Interviewer: What surface does this antibody Fv cover on its target, the clostridial RNA-binding protein KhpA?

Designer: It spans helices, the loop between them and neighbouring strands, out to the C-terminus. Every structure here is computed, and every effect is a prediction about the interface rather than a measurement.

Interviewer: The target sequence is: MADLNKLLTDISRSIVDDPDGVTVTEISNENGTVCFELNVSENDVGKVIGRHGRIAKAIRMVMKAAASTEGKRVSVDIR

The starting Fv is: VH: QVQLQQSGAELVRPGTSVKISCKASGYYIQGLPIGWVKQRPGHGLEWIGDIIIVEGETNYNEKFKGKATLTADTSSSTAYMQLSSLTSEDSAVYFCATRLGPYVYWGQGTTLTVSS VL: DIQMTQSSSSFSVSLGDRTTITCKASEDIKNYLAWFQQKPGNAPRLLISGGSILITGVPSRFSGSGSGKDYTLSITSLQTEDVATYYCQQDYKRPYTFGGGTKLEIK

Structure prediction before any mutation:
């Protein structure tokens, strides 16, 4: 029951100041890999990337774990 | 401010390997993809691949698999591209680049000359 | 891979004239399209992001338009400093491919 779009959206909305500015777009879903683009408000970019990229890394690790329960791989681009 | 500073020009012999560096300065930069681009005279621009420094995750253009190897060092905030089994076809200017929001930032370029 | 085709490899245009450079993608790229200017010896310079967003510091005589597969860079009132090679790039799906470039020259 891993709705990967909803999971990424919910995590991101929990971290940012402007939840309504969070958009998750499925760019592709091919060959067992789902690629998402995560957009946030300009003032929230730092919250989802984090110093030295540590928040982005954590988000990607959680998404990879969730995707693997479905036998899939996942990629997240933060824009 | 995002800044990408590349290593200097290289003159190398065919059949060898070379490693080009891209030092990335910026608060968020280690969580962003650092892309690599090849430019040969008269051949335009080719996207080679990218790497996220903090994670080491890579994506390659299939054309460059086996030719290019992307690595990173988090402590120095530096991305690397190694080019192997060099031929004259590898002589080019190589750029690193990254995107933050609507902006794209480029390194200054590294000229590689492969000469017998 | 998404193929990016620029309609001409070069143009000769008179100073002060308007010119357009077109870029066609092999599939819908959802406005994930950038235009770069490059002069010899320099890195590319970003002009337009997202198909139509003019980057701060780029002269207002540059504009971008288009959607789907078809995108256009427009330069009004051409200046001597606009002599350069212009590239489009899609950043929708990896690999993030470039158009072949268009060299702009003064008649």
């Amino acid at each position: 029951m891993a709705d990967l779009n909803k999971l990424l959206t919910d995590i991101s909305r929990s971290i940012v100041d402007d939840p309504d500015g969070v958009t998750v777009t499925e760019i592709s879903n091919e060959n067992g890999t789902v690629c998402f683009e995560l957009n946030v408000s300009e003032n929230d970019v730092g919250k989802v990337i984090g110093r030295h990229g540590r928040i982005a890394k954590a988000i990607r690790m959680v998404m990879k774990a969730a995707a693997s329960t479905e036998g899939k791989r996942v990629s997240v681009d933060i824009r | 401010q995002v800044q990408l500073q590349q290593s200097g020009a290289e003159l190398v012999r065919p059949g060898t390997s070379v490693k080009i560096s891209c030092k990335a300065s910026g608060y968020y930069i280690q969580g962003l993809p650092i892309g690599w681009v090849k430019q040969r005279p008269g051949h335009g621009l080719e996207w080679i691949g990218d790497i996220i420094i903090v994670e080491g995750e890579t994506n390659y253009n299939e054309k460059f698999k086996g030719k290019a190897t992307l690595t990173a060092d988090t402590s120095s905030s530096t991305a690397y591209m190694q080019l192997s089994s060099l031929t004259s076809e590898d002589s080019a200017v190589y750029f690193c680049a990254t995107r933050l929001g609507p902006y794209v930032y480029w390194g200054q370029g590294t000229t590689l000359t492969v000469s017998s | 891979d998404i193929q990016m085709t620029q309609s001409s490899s070069s143009f000769s245009v008179s100073l002060g004239d308007r010119t357009t450079i077109t870029c066609k993608a092999s599939e819908d790229i959802k406005n994930y399209l950038a235009w770069f200017q490059q002069k010899p010896g320099n890195a590319p310079r970003l002009l337009i992001s997202g198909g139509s967003i003019l980057i701060t510091g780029v002269p207002s005589r540059f504009s971008g338009s288009g959607s789907g597969k078809d995108y256009t860079l427009s330069i009004t009132s051409l200046q001597t400093e606009d002599v350069a090679t212009y590239y489009c790039q899609q950043d929708y799906k990896r690999p993030y491919t470039f158009g072949g470039g268009t060299k702009l020259e003064i008649k």

How do we refer to residues?

Designer: Binder residues carry HC or LC, for heavy or light chain, and are numbered sequentially along each chain. Unprefixed residues are the target's. Each round tests a mutation against the incumbent, the best design so far.

Interviewer: Does HC G101R, in CDR-H3, render the binder less effective?

Designer: No, it is predicted to be far more effective, and it becomes the incumbent. Glycine makes no lasting contact, whereas arginine hydrogen-bonds to the backbone of V40 and lies against R79. A long side chain apparently reaches surface that glycine leaves unused.

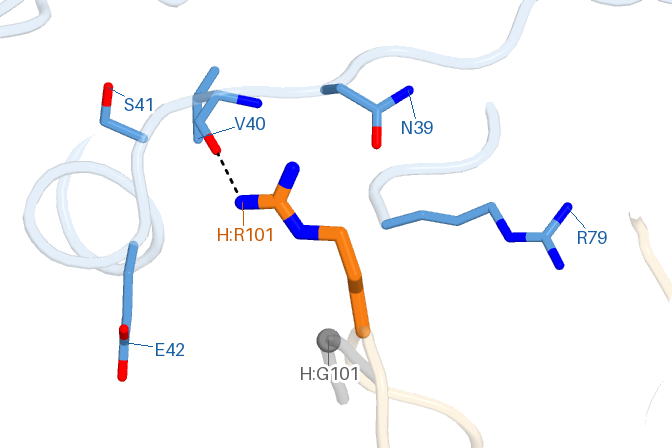
HC G101R near target N39, V40, S41, E42 and R79, with the old residue gray, the new one orange and the target's residues blue. Each close-up shows one of several predicted models, with close polar atoms joined by dashes; only those that persist from model to model count as bonds in the text.

Interviewer: Is LC Y92W, in CDR-L3, likely to harm binding?

Designer: No, it is likely neutral, so the incumbent stays. Tyrosine rests on I27. Tryptophan keeps that contact, reaches T25 and adds a backbone hydrogen bond with R79. Elsewhere HC R101 pairs with E37 and LC Y96 bonds to R79, yet these extras bring no clear benefit.

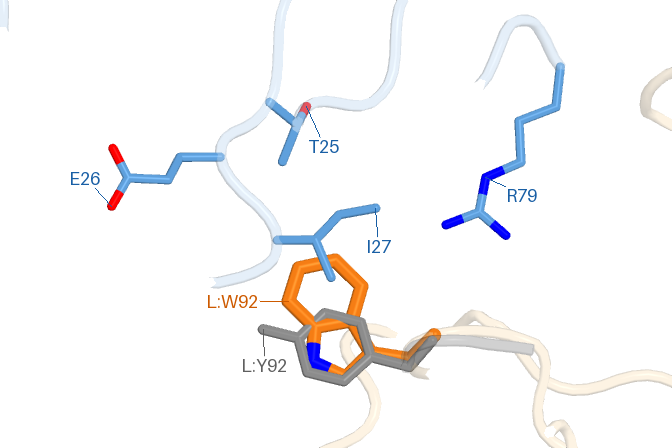
LC Y92W with target T25, E26, I27 and R79.

Interviewer: Does LC R94Y, in the same loop, do anything to binding?

Designer: Yes, it greatly weakens predicted binding, and we keep arginine. That residue forms a salt bridge with D77, on a strand, while tyrosine finds no stable partner. I infer that this charge pair is an anchor.

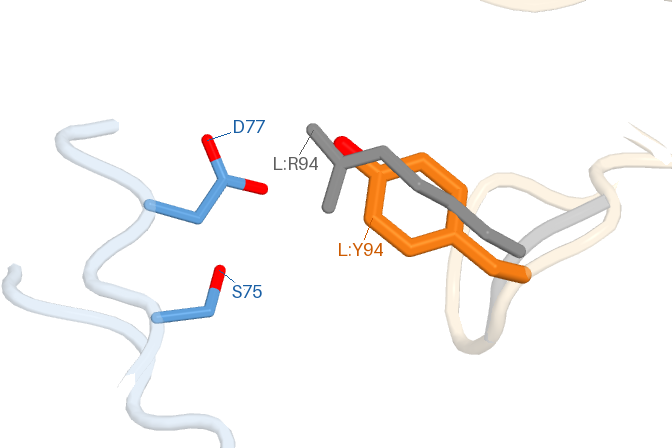
LC R94Y with target S75 and D77.

Interviewer: Does HC E57L, in CDR-H2, make the binder less effective?

Designer: Yes, much less effective in the prediction, so it is dropped. Glutamate pairs with K64 on a helix. With leucine, the binder adopts a different pose and this residue meets K47 instead. A greasy side chain may suit the site poorly, but the changed pose makes the cause hard to isolate.

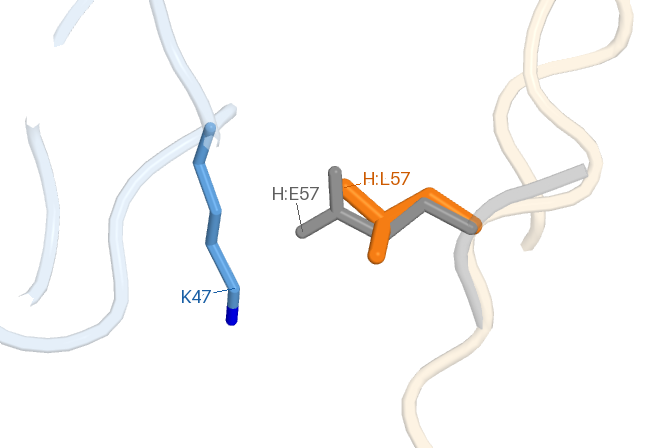
HC E57L with target K47, the old binder laid onto the new pose.

Interviewer: Is HC V54F, also in CDR-H2, likely to be harmful?

Designer: Yes, likely harmful, and valine stays. It fits against G53 and K57, whereas phenylalanine touches R54 and K57. HC Y28 gains G50 and LC Y32 bonds to N39, but other contacts disappear: HC G31 with R60, HC E55 with K64, and LC Y92 with I27. The ring may be bulky enough to shift the binder's seating.

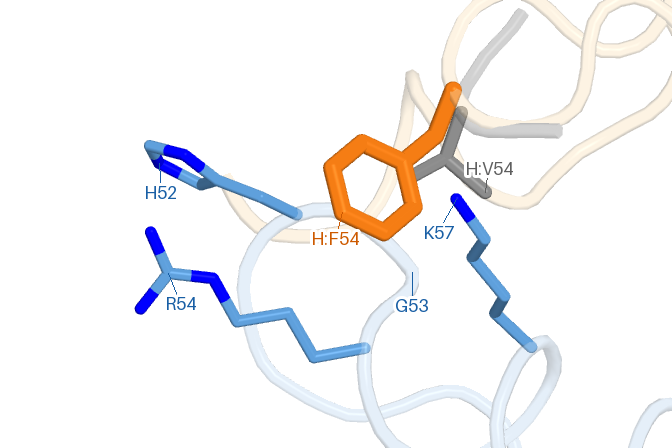
HC V54F with target H52, G53, R54 and K57.

Interviewer: Does HC L32R, in CDR-H1, affect binding at all?

Designer: Yes, predicted binding is far weaker, and it is discarded. Leucine makes a hydrophobic contact with I49 on a helix. With arginine, no reliable pose emerges, so I cannot describe new contacts. Putting a charge against that nonpolar patch is plausibly costly.

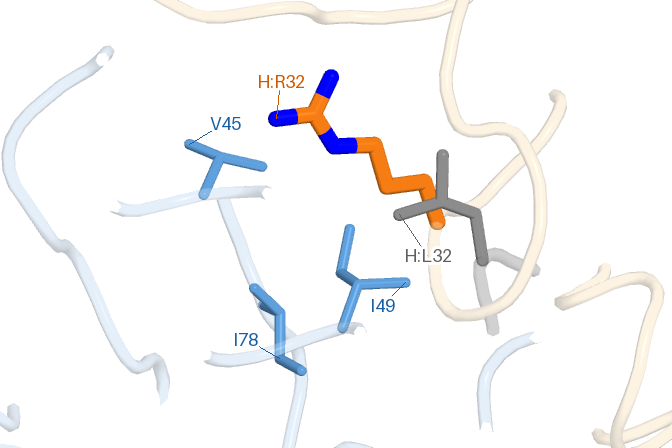
HC L32R with target V45, I49 and I78.

Interviewer: Does HC R99Y, in CDR-H3, leave the binder less effective?

Designer: Yes, it is modelled as less effective, so arginine remains. That arginine sits near R79, where like charges could repel. Tyrosine removes the charge and only grazes R79, while HC R101 gains a salt bridge with E37 and LC Y96 a hydrogen bond with R79. These contacts don't explain the decline.

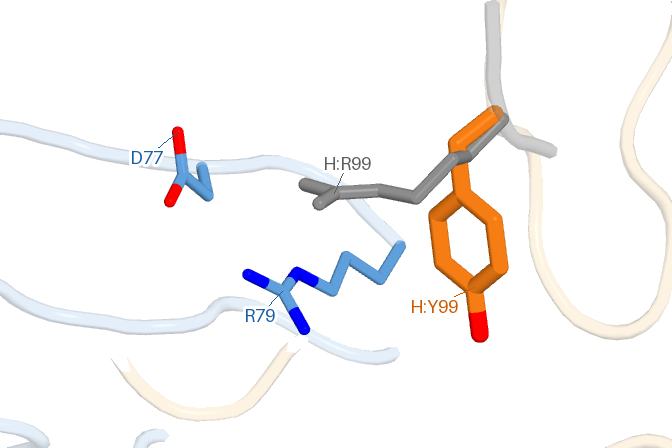
HC R99Y with target D77 and R79.

Interviewer: Is HC I52F, in CDR-H2, likely to hurt?

Designer: No, it is likely neutral, and the incumbent stands. Either side chain leans on R60. HC L100 gains V45, HC R101 gains E37 and LC Y96 gains R79, but HC Y27 loses its backbone bond with H52 and HC E55 its bridge to K64. The changes may simply offset each other.

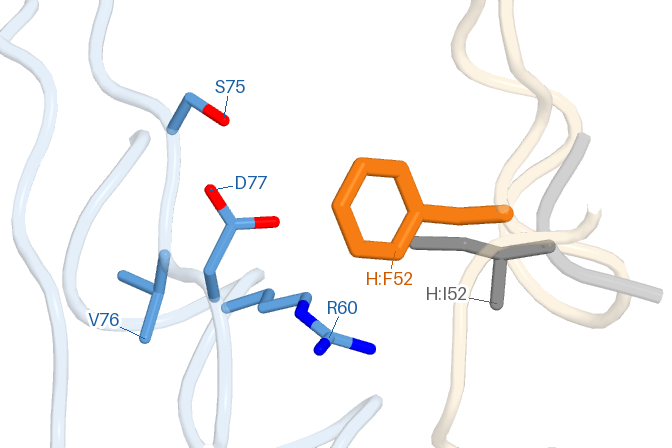
HC I52F with target R60, S75, V76 and D77.

Interviewer: Does LC Y96D, in CDR-L3, do anything to binding?

Designer: Yes, it is expected to weaken it, so we keep tyrosine, which hydrogen-bonds to D77. Aspartate loses that bond and scarcely reaches R79. Although HC R101 pairs with E37, LC Y32 comes off R79 and LC R94 ends up near that arginine's like charge. A short acid seems a poor replacement for a hydrogen-bond donor facing another acid.

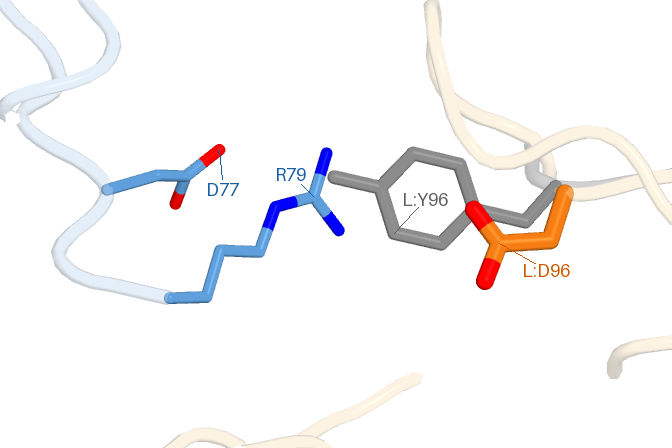
LC Y96D with target D77 and R79.

Interviewer: Does HC R101T render the binder less effective?

Designer: Yes, less effective by prediction, and arginine stays. Threonine still touches R79 but loses the hydrogen bond to the V40 backbone. It may be too short to fill this site.

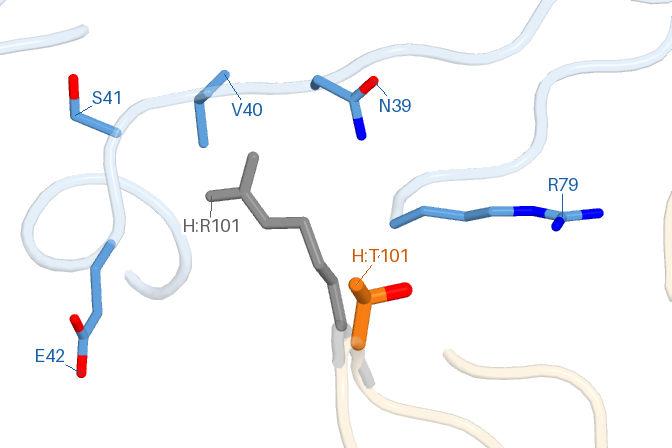
HC R101T with target N39, V40, S41, E42 and R79.

Interviewer: Is HC E55D, in CDR-H2, likely to be harmful?

Designer: No, likely beneficial, and it joins HC G101R in the incumbent. Glutamate lies against K57 and R60 and forms salt bridges with R60 and K64. Aspartate keeps only the K57 contact. HC G31 also loses its bond to R60, while HC Y28 gains G50 and LC Y32 bonds to N39. The shorter acid might let the binder settle better, but the contacts give no clear explanation.

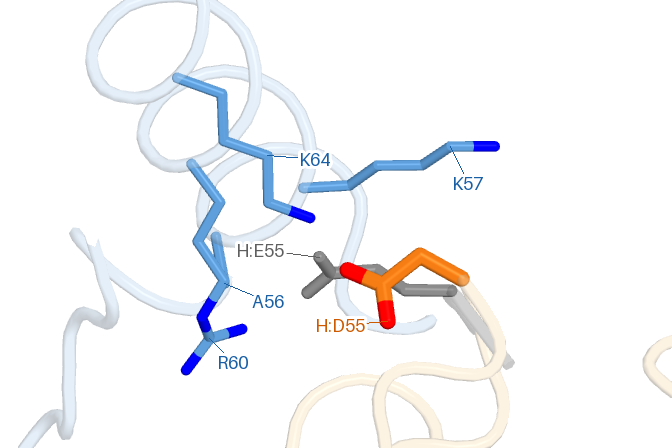
HC E55D with target A56, K57, R60 and K64.

Interviewer: Does HC R101Y change binding at all?

Designer: Not really; it is predicted to be neutral, so we retain arginine. In this incumbent it hydrogen-bonds to N39 and the backbones of V40 and R79, whereas tyrosine just lies against R79. LC D91 trades its backbone bond with R79 for a salt bridge, HC G31 regains R60, and the G50 and N39 contacts gained last round vanish. Since glycine and threonine fare worse than arginine, size may matter more here than charge.

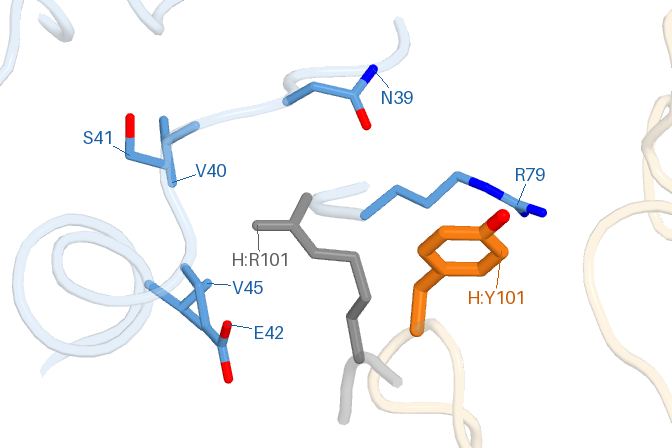
HC R101Y with target N39, V40, S41, E42, V45 and R79.

Interviewer: Does HC P102K, next door, make the binder less effective?

Designer: No, it is predicted to be more effective, and the incumbent takes it on. Proline just brushes E42, and lysine has no persistent contact. However, HC R101 now forms a salt bridge with E42, HC R99 settles against R79, and HC G31 bonds to R60. LC Y32 loses its bond to N39, and LC Y92 a backbone bond with R79. The benefit looks indirect, perhaps because removing proline frees the loop to position its neighbours.

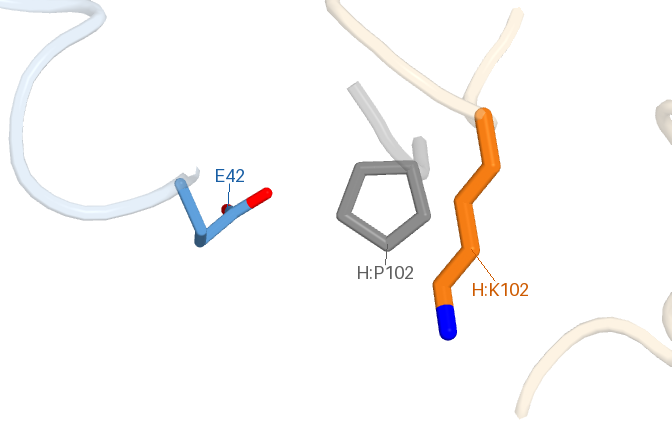
HC P102K with target E42.

Interviewer: Is HC V54L likely to harm binding?

Designer: Yes, likely harmful, so valine stays again. Here it touches K57. Leucine reaches G53 and R54 as well, but HC Q30 loses contact with H52. Together with the phenylalanine result, this suggests that extra bulk disturbs the fit beside the target's loop.

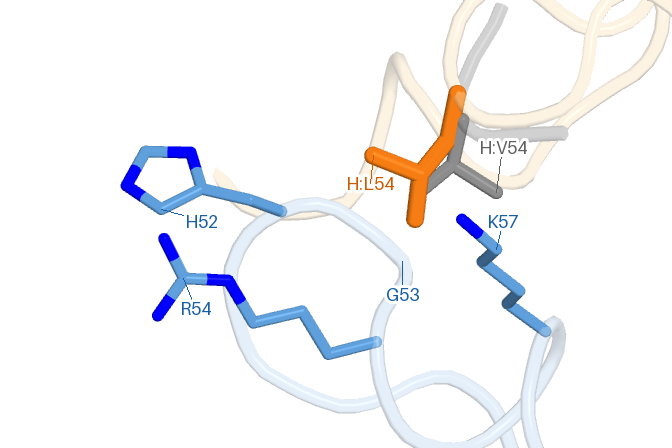
HC V54L with target H52, G53, R54 and K57.

Interviewer: Does HC E57N do anything to binding?

Designer: Not really; the prediction is about the same, and the incumbent is unchanged. Asparagine gives up the salt bridge with K64 and finds no regular partner. That bridge therefore seems dispensable, and leucine's poor showing more likely reflects its hydrophobicity or shape than the missing charge.

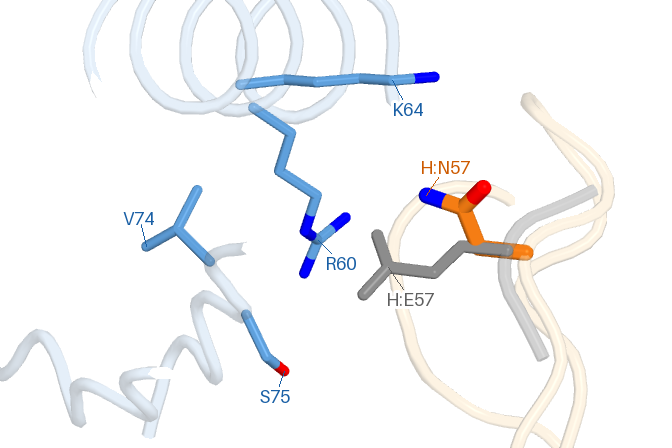
HC E57N with target R60, K64, V74 and S75.

Interviewer: Which design comes out best overall?

Designer: The one combining HC G101R, HC E55D and HC P102K. Its interface is confidently modelled, and its predicted binding is far better than the starting design's.

Its sequence is: VH: QVQLQQSGAELVRPGTSVKISCKASGYYIQGLPIGWVKQRPGHGLEWIGDIIIVDGETNYNEKFKGKATLTADTSSSTAYMQLSSLTSEDSAVYFCATRLRKYVYWGQGTTLTVSS VL: DIQMTQSSSSFSVSLGDRTTITCKASEDIKNYLAWFQQKPGNAPRLLISGGSILITGVPSRFSGSGSGKDYTLSITSLQTEDVATYYCQQDYKRPYTFGGGTKLEIK

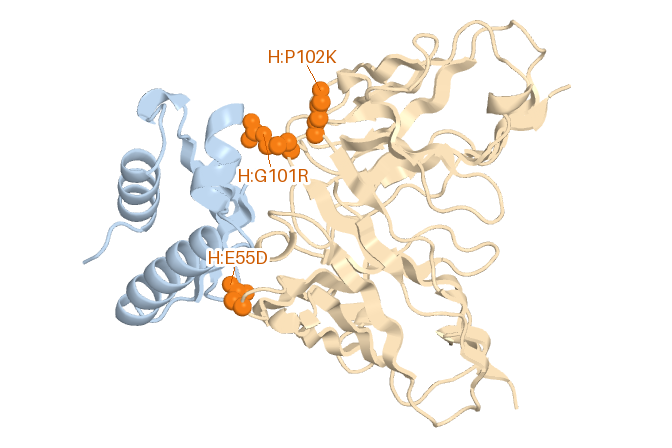
The final complex, with the target pale blue, the binder pale orange and side chains that differ from the start as orange spheres.

Interviewer: So what does this target want from a binder?

Designer: At D77, the predictions favor a positive partner and a hydrogen-bond donor, supplied by LC R94 and LC Y96. Near V40, E42 and R79, they favor a large side chain at HC 101, arginine or tyrosine, and beside it lysine does better than proline. Along the helix bearing K57 and R60, they favor compact valine at HC 54, the shorter acid at HC 55 and a polar residue at HC 57. HC Y27, Y28 and Q30 cover the stretch from G46 to H52, and LC Y32 meets E37 and R79, though those positions go untested.

The predictions argue against arginine at HC 32, bulk at HC 54, leucine at HC 57 and an acid at LC 96. They also favor keeping HC R99 over tyrosine, despite the nearby like charge. Extra contacts alone are a poor guide on this surface.